Scientist: The target is the [NiFe]-hydrogenase assembly chaperone HybE from Betaproteobacteria.

Target sequence: MAELLRDDPTGRLESAFTRIWKTRMAGLPFLNERLRVEAVGFRAWEGQWLGALVTPWFVNLVLTPGEGEWVALGAGGERIVTLPAGGFRFVSGHDAQIGEYHACSLFSPAQGFEDHETARAVAAASLEALFDDGNDAKARAAEAPPPAPVSRRDFIRGRFSGPGHVDRG

Starting minibinder: SMRKKILKLFLKEHRIVAVAYNEGRSKDLGKLLDIQRYTKAVVKLVIPDEDIREELYDLIDRIAASGYEEGKRLLEEANRVVDR

Co-folded model of the target and the binder:
């Protein structure tokens, strides 16, 4: 990769995804035309930038490089990011204007939002919810979990219903 | 309230993802697990009463295993619980 872009990614994300909207996504039937592209709530977190991105076709959490270490995953790479609320799967994406970023899908497609204000509120609340377990999760955030697999074994009867819980809930 | 509305949107998305997976239209178990975990995190944020939270966690787990009709029924029940 070229030099890491380490500043607040808000403008770059909005510019890049607006371009994508108006070019590659234009006219697709799953677009929610009541929404626009907005980067929401980006903040520095553990040497990276963490925020949410609202578009007419998704609401995602996004991590981009900051002042700390950035582990490049390459196309299709995945990692589990440990946040106070638990471990969440982020998938590597790339755009020439942004560089590599890691994203966690919350809503895809975004057709259920009545307006952009609601989608923005969902994005903001998602970020707040991730940090709303400030006792044990914060203490465990430095612990890097292994890449989280969706295992075929977890699909075996009965275990399928209880993800990160156990059957197992 | 806006927070309860947000929680209902997460519950709705969770049911959609769960039903698609359980009925074979989706193979992405990771997406189901992610939205389930997020929905529970939003319950914790929005719902201060521990007994109500536990009731919603149980309903969310049951939605995760549901098909179309059962998922619809469970979502309606969960929405009523949110409004208590």
């Amino acid at each position: 990769m070229a030099e890491l872009l380490r500043d607040d990614p808000t403008g770059r994300l909005e510019s890049a995804f607006t371009r994508i909207w108006k070019t590659r996504m234009a006219g697709l039937p799953f677009l929610n035309e009541r929404l626009r592209v907005e980067a929401v709530g980006f903040r520095a977190w553990e040497g990276q930038w963490l925020g949410a991105l609202v578009t007419p076709w998704f609401v995602n959490l996004v991590l981009t490089p900051g002042e700390g270490e950035w582990v490049a995953l390459g196309a299709g790479g995945e990692r589990i990011v440990t946040l106070p609320a638990g471990g969440f799967r982020f998938v590597s994406g790339h755009d020439a204007q942004i560089g590599e970023y890691h994203a966690c899908s919350l809503f895809s497609p975004a057709q259920g939002f009545e307006d952009h204000e609601t989608a923005r509120a969902v994005a903001a609340a998602s970020l707040e919810a991730l940090f709303d377990d400030g006792n044990d999760a914060k203490a465990r955030a430095a612990e890097a979990p292994p890449p989280a697999p969706v295992s075929r074994r977890d699909f075996i009867r009965g275990r399928f219903s209880g993800p990160g819980h156990v059957d197992r809930g | 309230s806006m927070r309860k509305k947000i929680l209902k949107l997460f519950l709705k998305e969770h049911r959609i993802v769960a039903v698609a997976y359980n009925e074979g239209r989706s193979k992405d178990l990771g997406k189901l697990l992610d939205i389930q975990r997020y929905t529970k995190a939003v319950v914790k944020l929005v719902i201060p009463d521990e007994d109500i939270r536990e009731e919603l966690y149980d309903l969310i787990d049951r939605i995760a295993a549901s098909g179309y009709e059962e998922g619809k029924r469970l979502l309606e029940e969960a929405n009523r619980v949110v409004d208590r």

Every structure and binding outcome here is computed, not measured.

The first binder mutant carries p.Lys5Tyr and p.Leu29Ile. Lys5 forms a salt bridge with target Glu114, while Leu29 has no regular partner. Does predicted binding weaken or strengthen?

Colleague: It weakens sharply, so the starting design remains the incumbent. The mutant cannot be placed reliably on the target. Tyrosine cannot keep the salt bridge, which may matter, though Ile29 could share the blame.

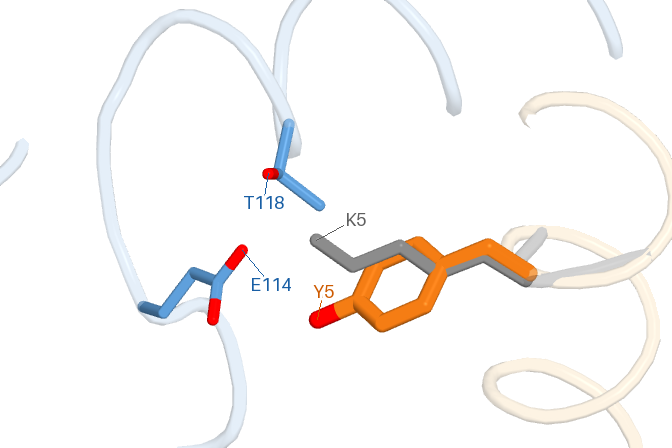
Binder p.Lys5Tyr overlaid on the earlier pose near target Glu114 and Thr118, with the old side chain gray, the new orange and target residues blue. These views use one predicted model apiece and draw its polar contacts as dashes; the text counts only contacts that most of the models share.

Scientist: In the binder's second helix, Lys31 hydrogen-bonds to target Ser108's backbone and Asp34 pairs with target Arg89. Assume p.Lys31Glu and p.Asp34Asn were introduced. Is binding predicted to drop?

Colleague: No, it's predicted to rise greatly, making this the incumbent. The binder repositions: Asn34 lies against Arg89 and hydrogen-bonds to its backbone, Glu31 only grazes it, and Leu9 gains target Phe107. A neutral amide may suit that strand's exposed backbone, but neither replacement is tested alone.

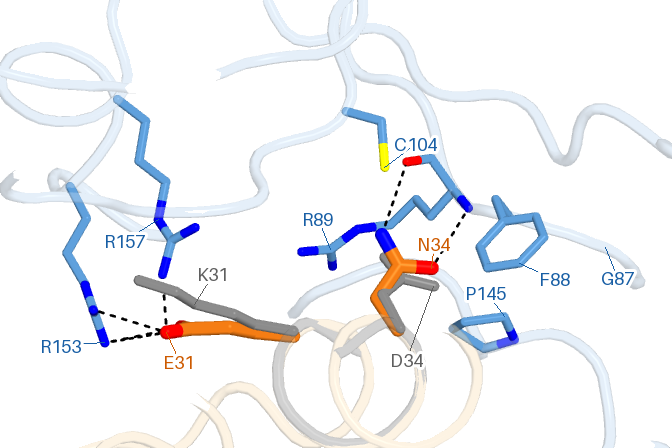
Binder p.Asp34Asn and p.Lys31Glu near target Phe88, Arg89 and Cys104.

Scientist: Binder Phe10, in the first helix, rests against target Phe107 and Val122. Can you tell me whether p.Phe10Tyr, with p.Glu31Thr beside target Arg89, improves or worsens binding?

Colleague: It worsens predicted binding considerably. Tyr10 keeps both partners and hydrogen-bonds to target Ser126, while Thr31 bonds to Arg89. However, binder Tyr38 loses its hold on Ser126, and Leu9 leaves Phe107. The added hydroxyl may disturb an existing fit.

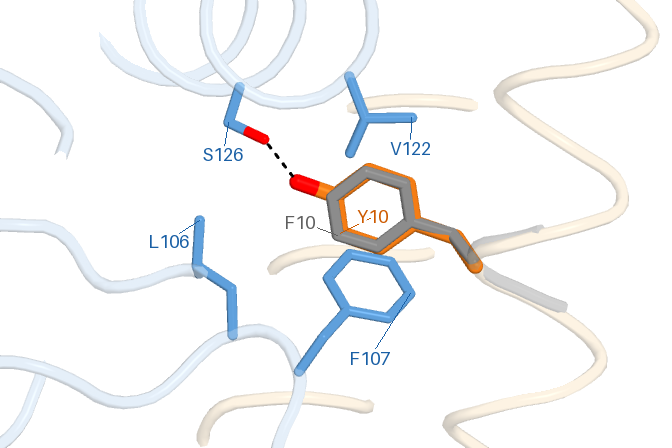
Binder p.Phe10Tyr among target Phe107, Val122 and Ser126.

Scientist: Binder loop residue Asp28 pairs with target Arg89, and Lys40 touches target Ala139 and bonds to Lys138's backbone. Is a mutant with p.Asp28Gln and p.Lys40Asp worth synthesizing for tighter binding?

Colleague: No, it's predicted to bind far worse, with no dependable arrangement for the complex. Gln28 gives up an ion pair, and the short, acidic Asp40 cannot donate lysine's hydrogen bond. Either could contribute.

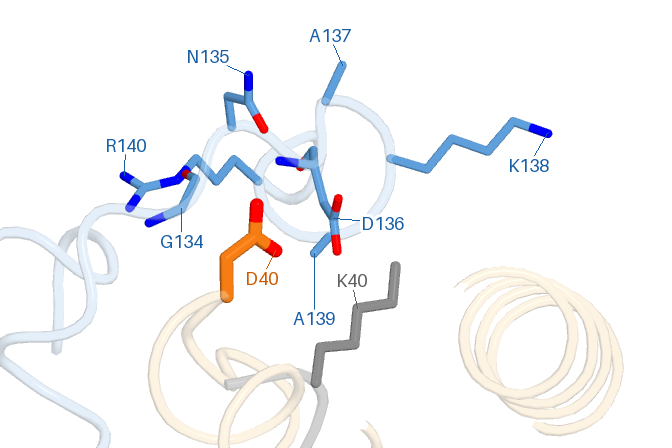
Binder p.Lys40Asp overlaid on the earlier pose near target Lys138 and Ala139.

Scientist: Binder Ile6 sits against the target helix at Ala121, Val122 and Ala125, and Asn34 holds target Arg89. Do p.Ile6Phe and p.Asn34Glu weaken or strengthen binding?

Colleague: They weaken it greatly in the prediction. The binder docks differently, with Phe6 against target Phe88, Leu106, Ser126 and Leu130, and Glu34 unengaged. The ring may be too bulky for isoleucine's spot, and glutamate lacks the amide's hydrogen-bond donor.

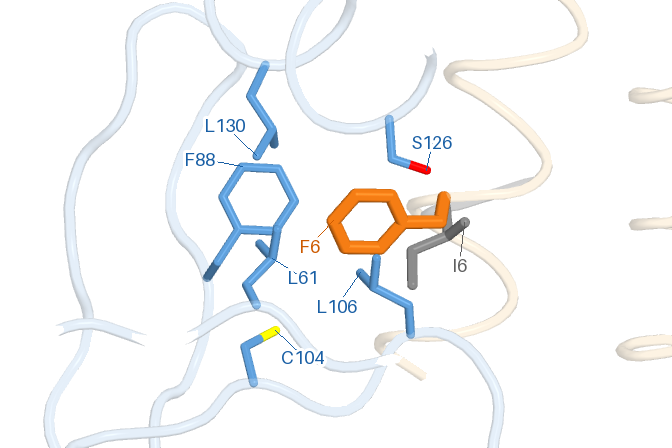
Binder p.Ile6Phe among target Phe88, Leu106, Ser126 and Leu130.

Scientist: Binder Arg25 has no lasting contact, and Gly30 skims target Arg89. With p.Arg25Gln and p.Gly30Val, is binding predicted to drop?

Colleague: Yes, steeply. Gln25 brushes target Arg152 and Val30 presses against Arg89. Binder Asn34 and Tyr38 lose their hydrogen bonds to the target backbone, and Leu45 leaves target Ala129. Branched valine may wedge the second helix out of place.

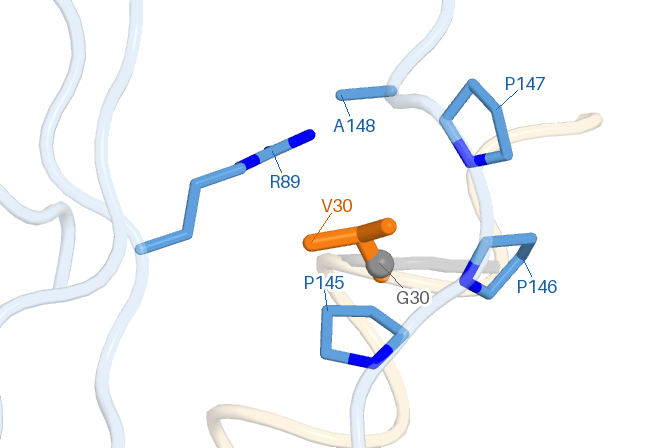
Binder p.Gly30Val beside target Arg89 and Pro145 to Ala148.

Scientist: Do p.Ser26Asn, p.Glu31Pro and p.Lys40Ala improve or worsen binding? Binder Ser26 is unengaged, Glu31 grazes target Arg89, and Lys40 reaches target Lys138 and Ala139.

Colleague: They worsen predicted binding. Asn26 stays unengaged, Pro31 still grazes Arg89, and Ala40 loses the target loop. Binder Asn34 gains target Cys104, but Tyr38 loses its bond to target Ser126. Those losses, or proline straining the helix, could explain it.

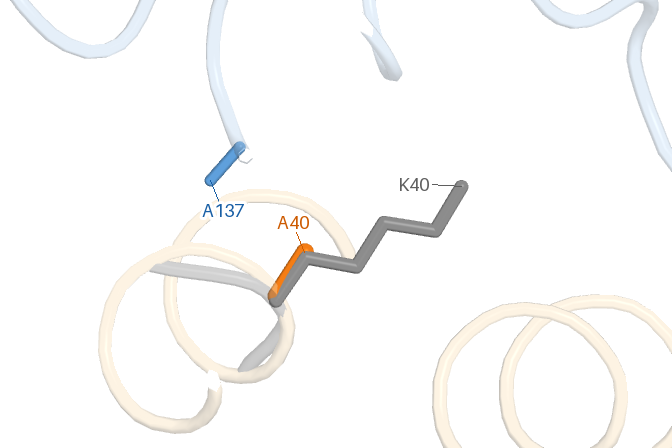
Binder p.Lys40Ala near target Ala137.

Scientist: Binder Lys5 pairs with target Glu114, Lys27 has no regular partner, and Ala41 lightly meets target Ala85 and Ala129. Is a mutant with p.Lys5Arg, p.Lys27Phe and p.Ala41Gly worth making?

Colleague: No, expected binding is much worse, and its placement is uncertain. Arginine keeps the charge, so I would suspect glycine loosening the helix or phenylalanine unsettling the loop, but the effects cannot be separated.

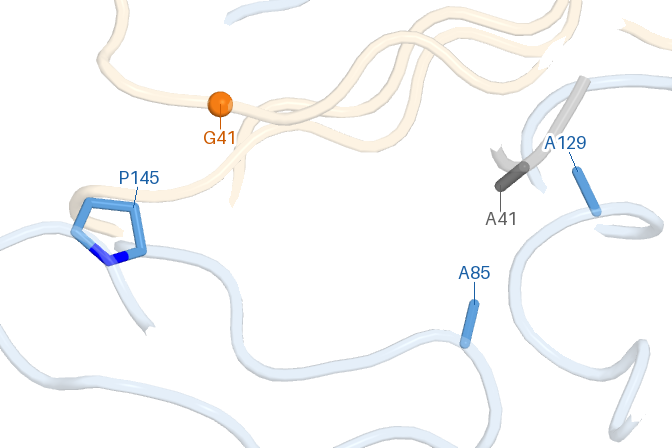
Binder p.Ala41Gly overlaid on the earlier pose near target Ala85 and Ala129.

Scientist: Binder Tyr38 nestles among target Leu61, Phe88, Leu106, Ser126 and Leu130, bonding to Ser126's backbone. Glu31 skims target Arg89, and Ala65, in the third helix, is unengaged. Do p.Glu31Lys, p.Tyr38Met and p.Ala65Val weaken or strengthen binding?

Colleague: They strengthen predicted binding, and this becomes the incumbent. The binder resettles, and the restored Lys31 bonds to target Ser108's backbone again. Met38 gives up Leu61 and the hydrogen bond but keeps the other partners, and Val65 brushes target Ile156 and Arg168. Binder Asn34 and Leu45 gain target Cys104 and Asp132, respectively, while Lys44 and Arg53 release target Asp136. Flexible methionine may fit this hydrophobic pocket well, though the gain belongs to the trio.

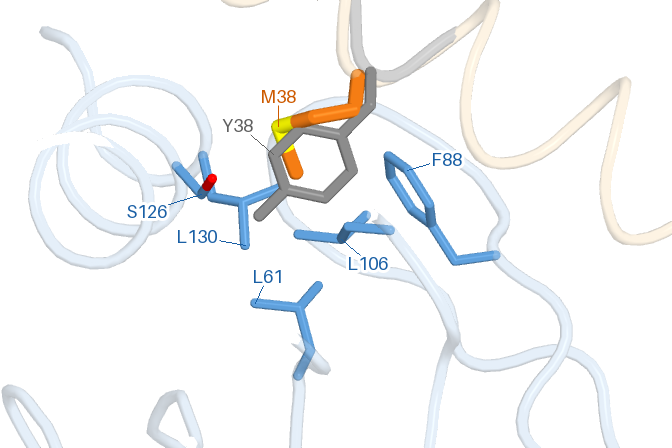
Binder p.Tyr38Met among target Phe88, Leu106, Ser126 and Leu130.

Scientist: Binder Arg3 pairs with target Glu128, Leu9 leans on target Phe113, and Tyr21 is unengaged. Assume p.Arg3Lys, p.Leu9Asn and p.Tyr21Arg. Is binding predicted to fall?

Colleague: No, it's predicted to stay level, so the incumbent stands. Lys3 loses the salt bridge, Asn9 touches target Phe107 and Phe113, and Arg21 grazes target Pro146. Binder Lys44 and Arg53 regain target Asp136, perhaps compensating.

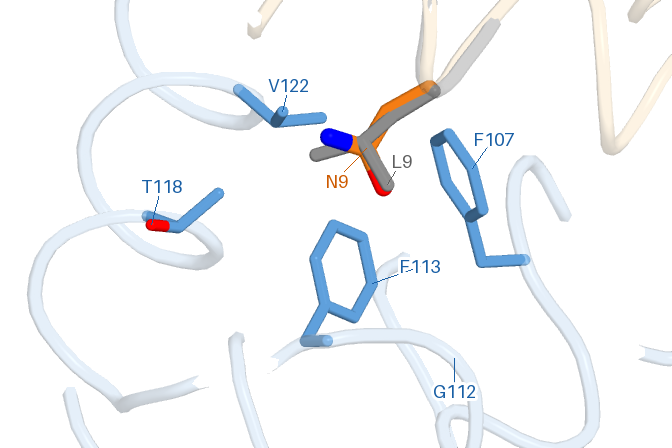
Binder p.Leu9Asn near target Phe107 and Phe113.

Scientist: Binder Asn22 has no regular partner, while Arg37 bonds to target Gly87's backbone and lies along Phe88. Do p.Asn22Met and p.Arg37Lys improve or worsen binding?

Colleague: Neither; the prediction looks neutral. Met22 stays unengaged and Lys37 keeps both interactions, probably because it also offers a long chain ending in a hydrogen-bond donor.

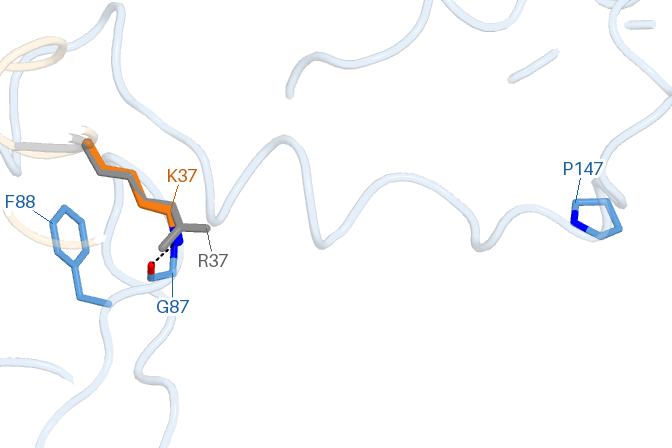
Binder p.Arg37Lys beside target Gly87 and Phe88.

Scientist: Binder Met2 just reaches target Ala121, and Gly30 skims target Arg89. Is the mutant with p.Met2Asp and p.Gly30Asp worth synthesizing?

Colleague: Probably not; predicted binding looks unchanged. Asp2 makes no lasting contact. Asp30 pairs with Arg89, but binder Asp28 loses that same salt bridge, and Asp30 sits near the like-charged target Glu78. It appears to be a trade.

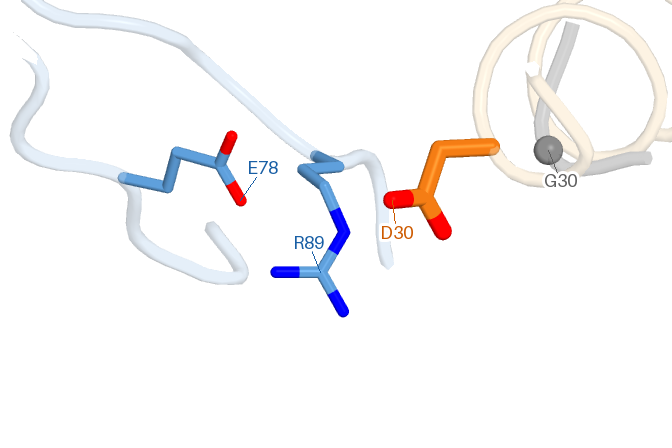
Binder p.Gly30Asp near target Glu78 and Arg89.

Scientist: Binder Lys5 pairs with target Glu114, Met38 occupies the pocket at target Phe88 and Leu106, and Arg62 is unengaged. Do p.Lys5Glu, p.Met38Phe and p.Arg62Met weaken or strengthen binding?

Colleague: They weaken it in the prediction. Phe38 keeps methionine's partners and adds target Leu61, while neither Glu5 nor Met62 holds the target. Reversing the charge opposite Glu114 is a plausible cause, though the rigid ring may also fit less comfortably.

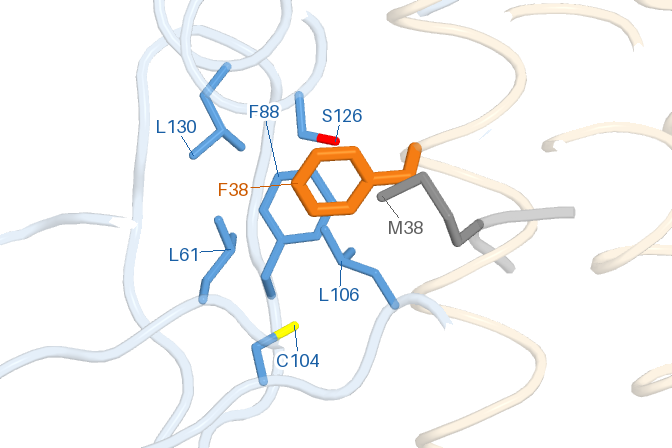
Binder p.Met38Phe among target Leu61, Phe88, Leu106 and Leu130.

Scientist: Binder Glu13 rests against target Phe107, Arg15 has no regular partner, and Lys31 bonds to target Ser108. With p.Glu13Arg, p.Arg15Met and p.Lys31Arg, is binding predicted to drop?

Colleague: No, it's predicted to hold steady. Arg13 keeps Phe107 and bonds to the backbone of target Leu106 and Ser108. Arg31 only brushes target Arg89 and Asp167, and Met15 is unengaged. The new bonds may simply replace the one Lys31 made.

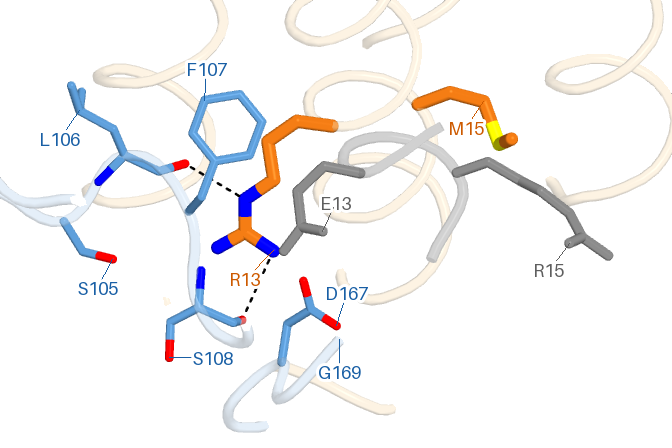
Binder p.Glu13Arg and p.Arg15Met, with target Leu106, Phe107 and Ser108.

Scientist: Do p.Glu13Arg, p.Lys31Leu and p.Asn34Gln improve or worsen binding? Again, binder Glu13 touches target Phe107 and Lys31 holds Ser108. Asn34 meets target Phe88, Arg89 and Cys104.

Colleague: Neither; predicted binding is about the same. Arg13 makes the same backbone bonds, Leu31 grazes target Arg89 and Ser105, and Gln34 bonds to the backbone of both. The longer amide seems able to stand in for asparagine.

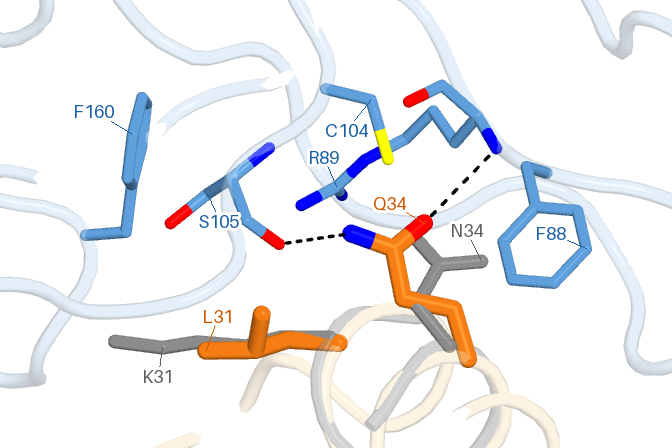
Binder p.Asn34Gln and p.Lys31Leu near target Arg89 and Ser105.

Scientist: Which design is best overall?

Colleague: The incumbent, carrying p.Asp34Asn, p.Tyr38Met and p.Ala65Val, with Lys31 restored. It is predicted to bind far better than the start, through a confidently modelled interface.

Final sequence: SMRKKILKLFLKEHRIVAVAYNEGRSKDLGKLLNIQRMTKAVVKLVIPDEDIREELYDLIDRIAVSGYEEGKRLLEEANRVVDR

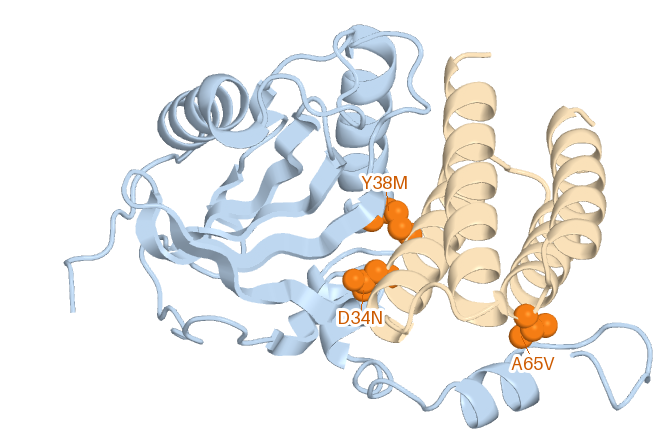
The final complex, with the target pale blue, the binder pale orange and side chains that differ from the start as orange spheres.

Scientist: What does this target want from a binder?

Colleague: The predictions favor hydrophobic contacts from two helices. On the first, binder Ile6 and Phe10 cover target Ala121, Val122, Ala125 and Phe107. On the second, Met38 occupies the pocket of target Phe88, Leu106 and Leu130, with Ala41 and Leu45 against target Ala129.

Around that core, they favor an amide at binder position 34 for target Arg89's backbone, arginine or lysine at 37 for target Gly87, lysine at 5 facing target Glu114, and an acid near Arg89's side chain. Binder positions 9, 13 and 31 tolerate some variety.

They disfavor mutants with larger side chains at binder positions 6 or 10, valine at 30, glutamate at 5 or 34, or proline or glycine introduced into the second helix. Each came with other replacements, so these cautions are inferences. Extra contacts alone do not ensure better predicted binding, especially when they displace existing ones.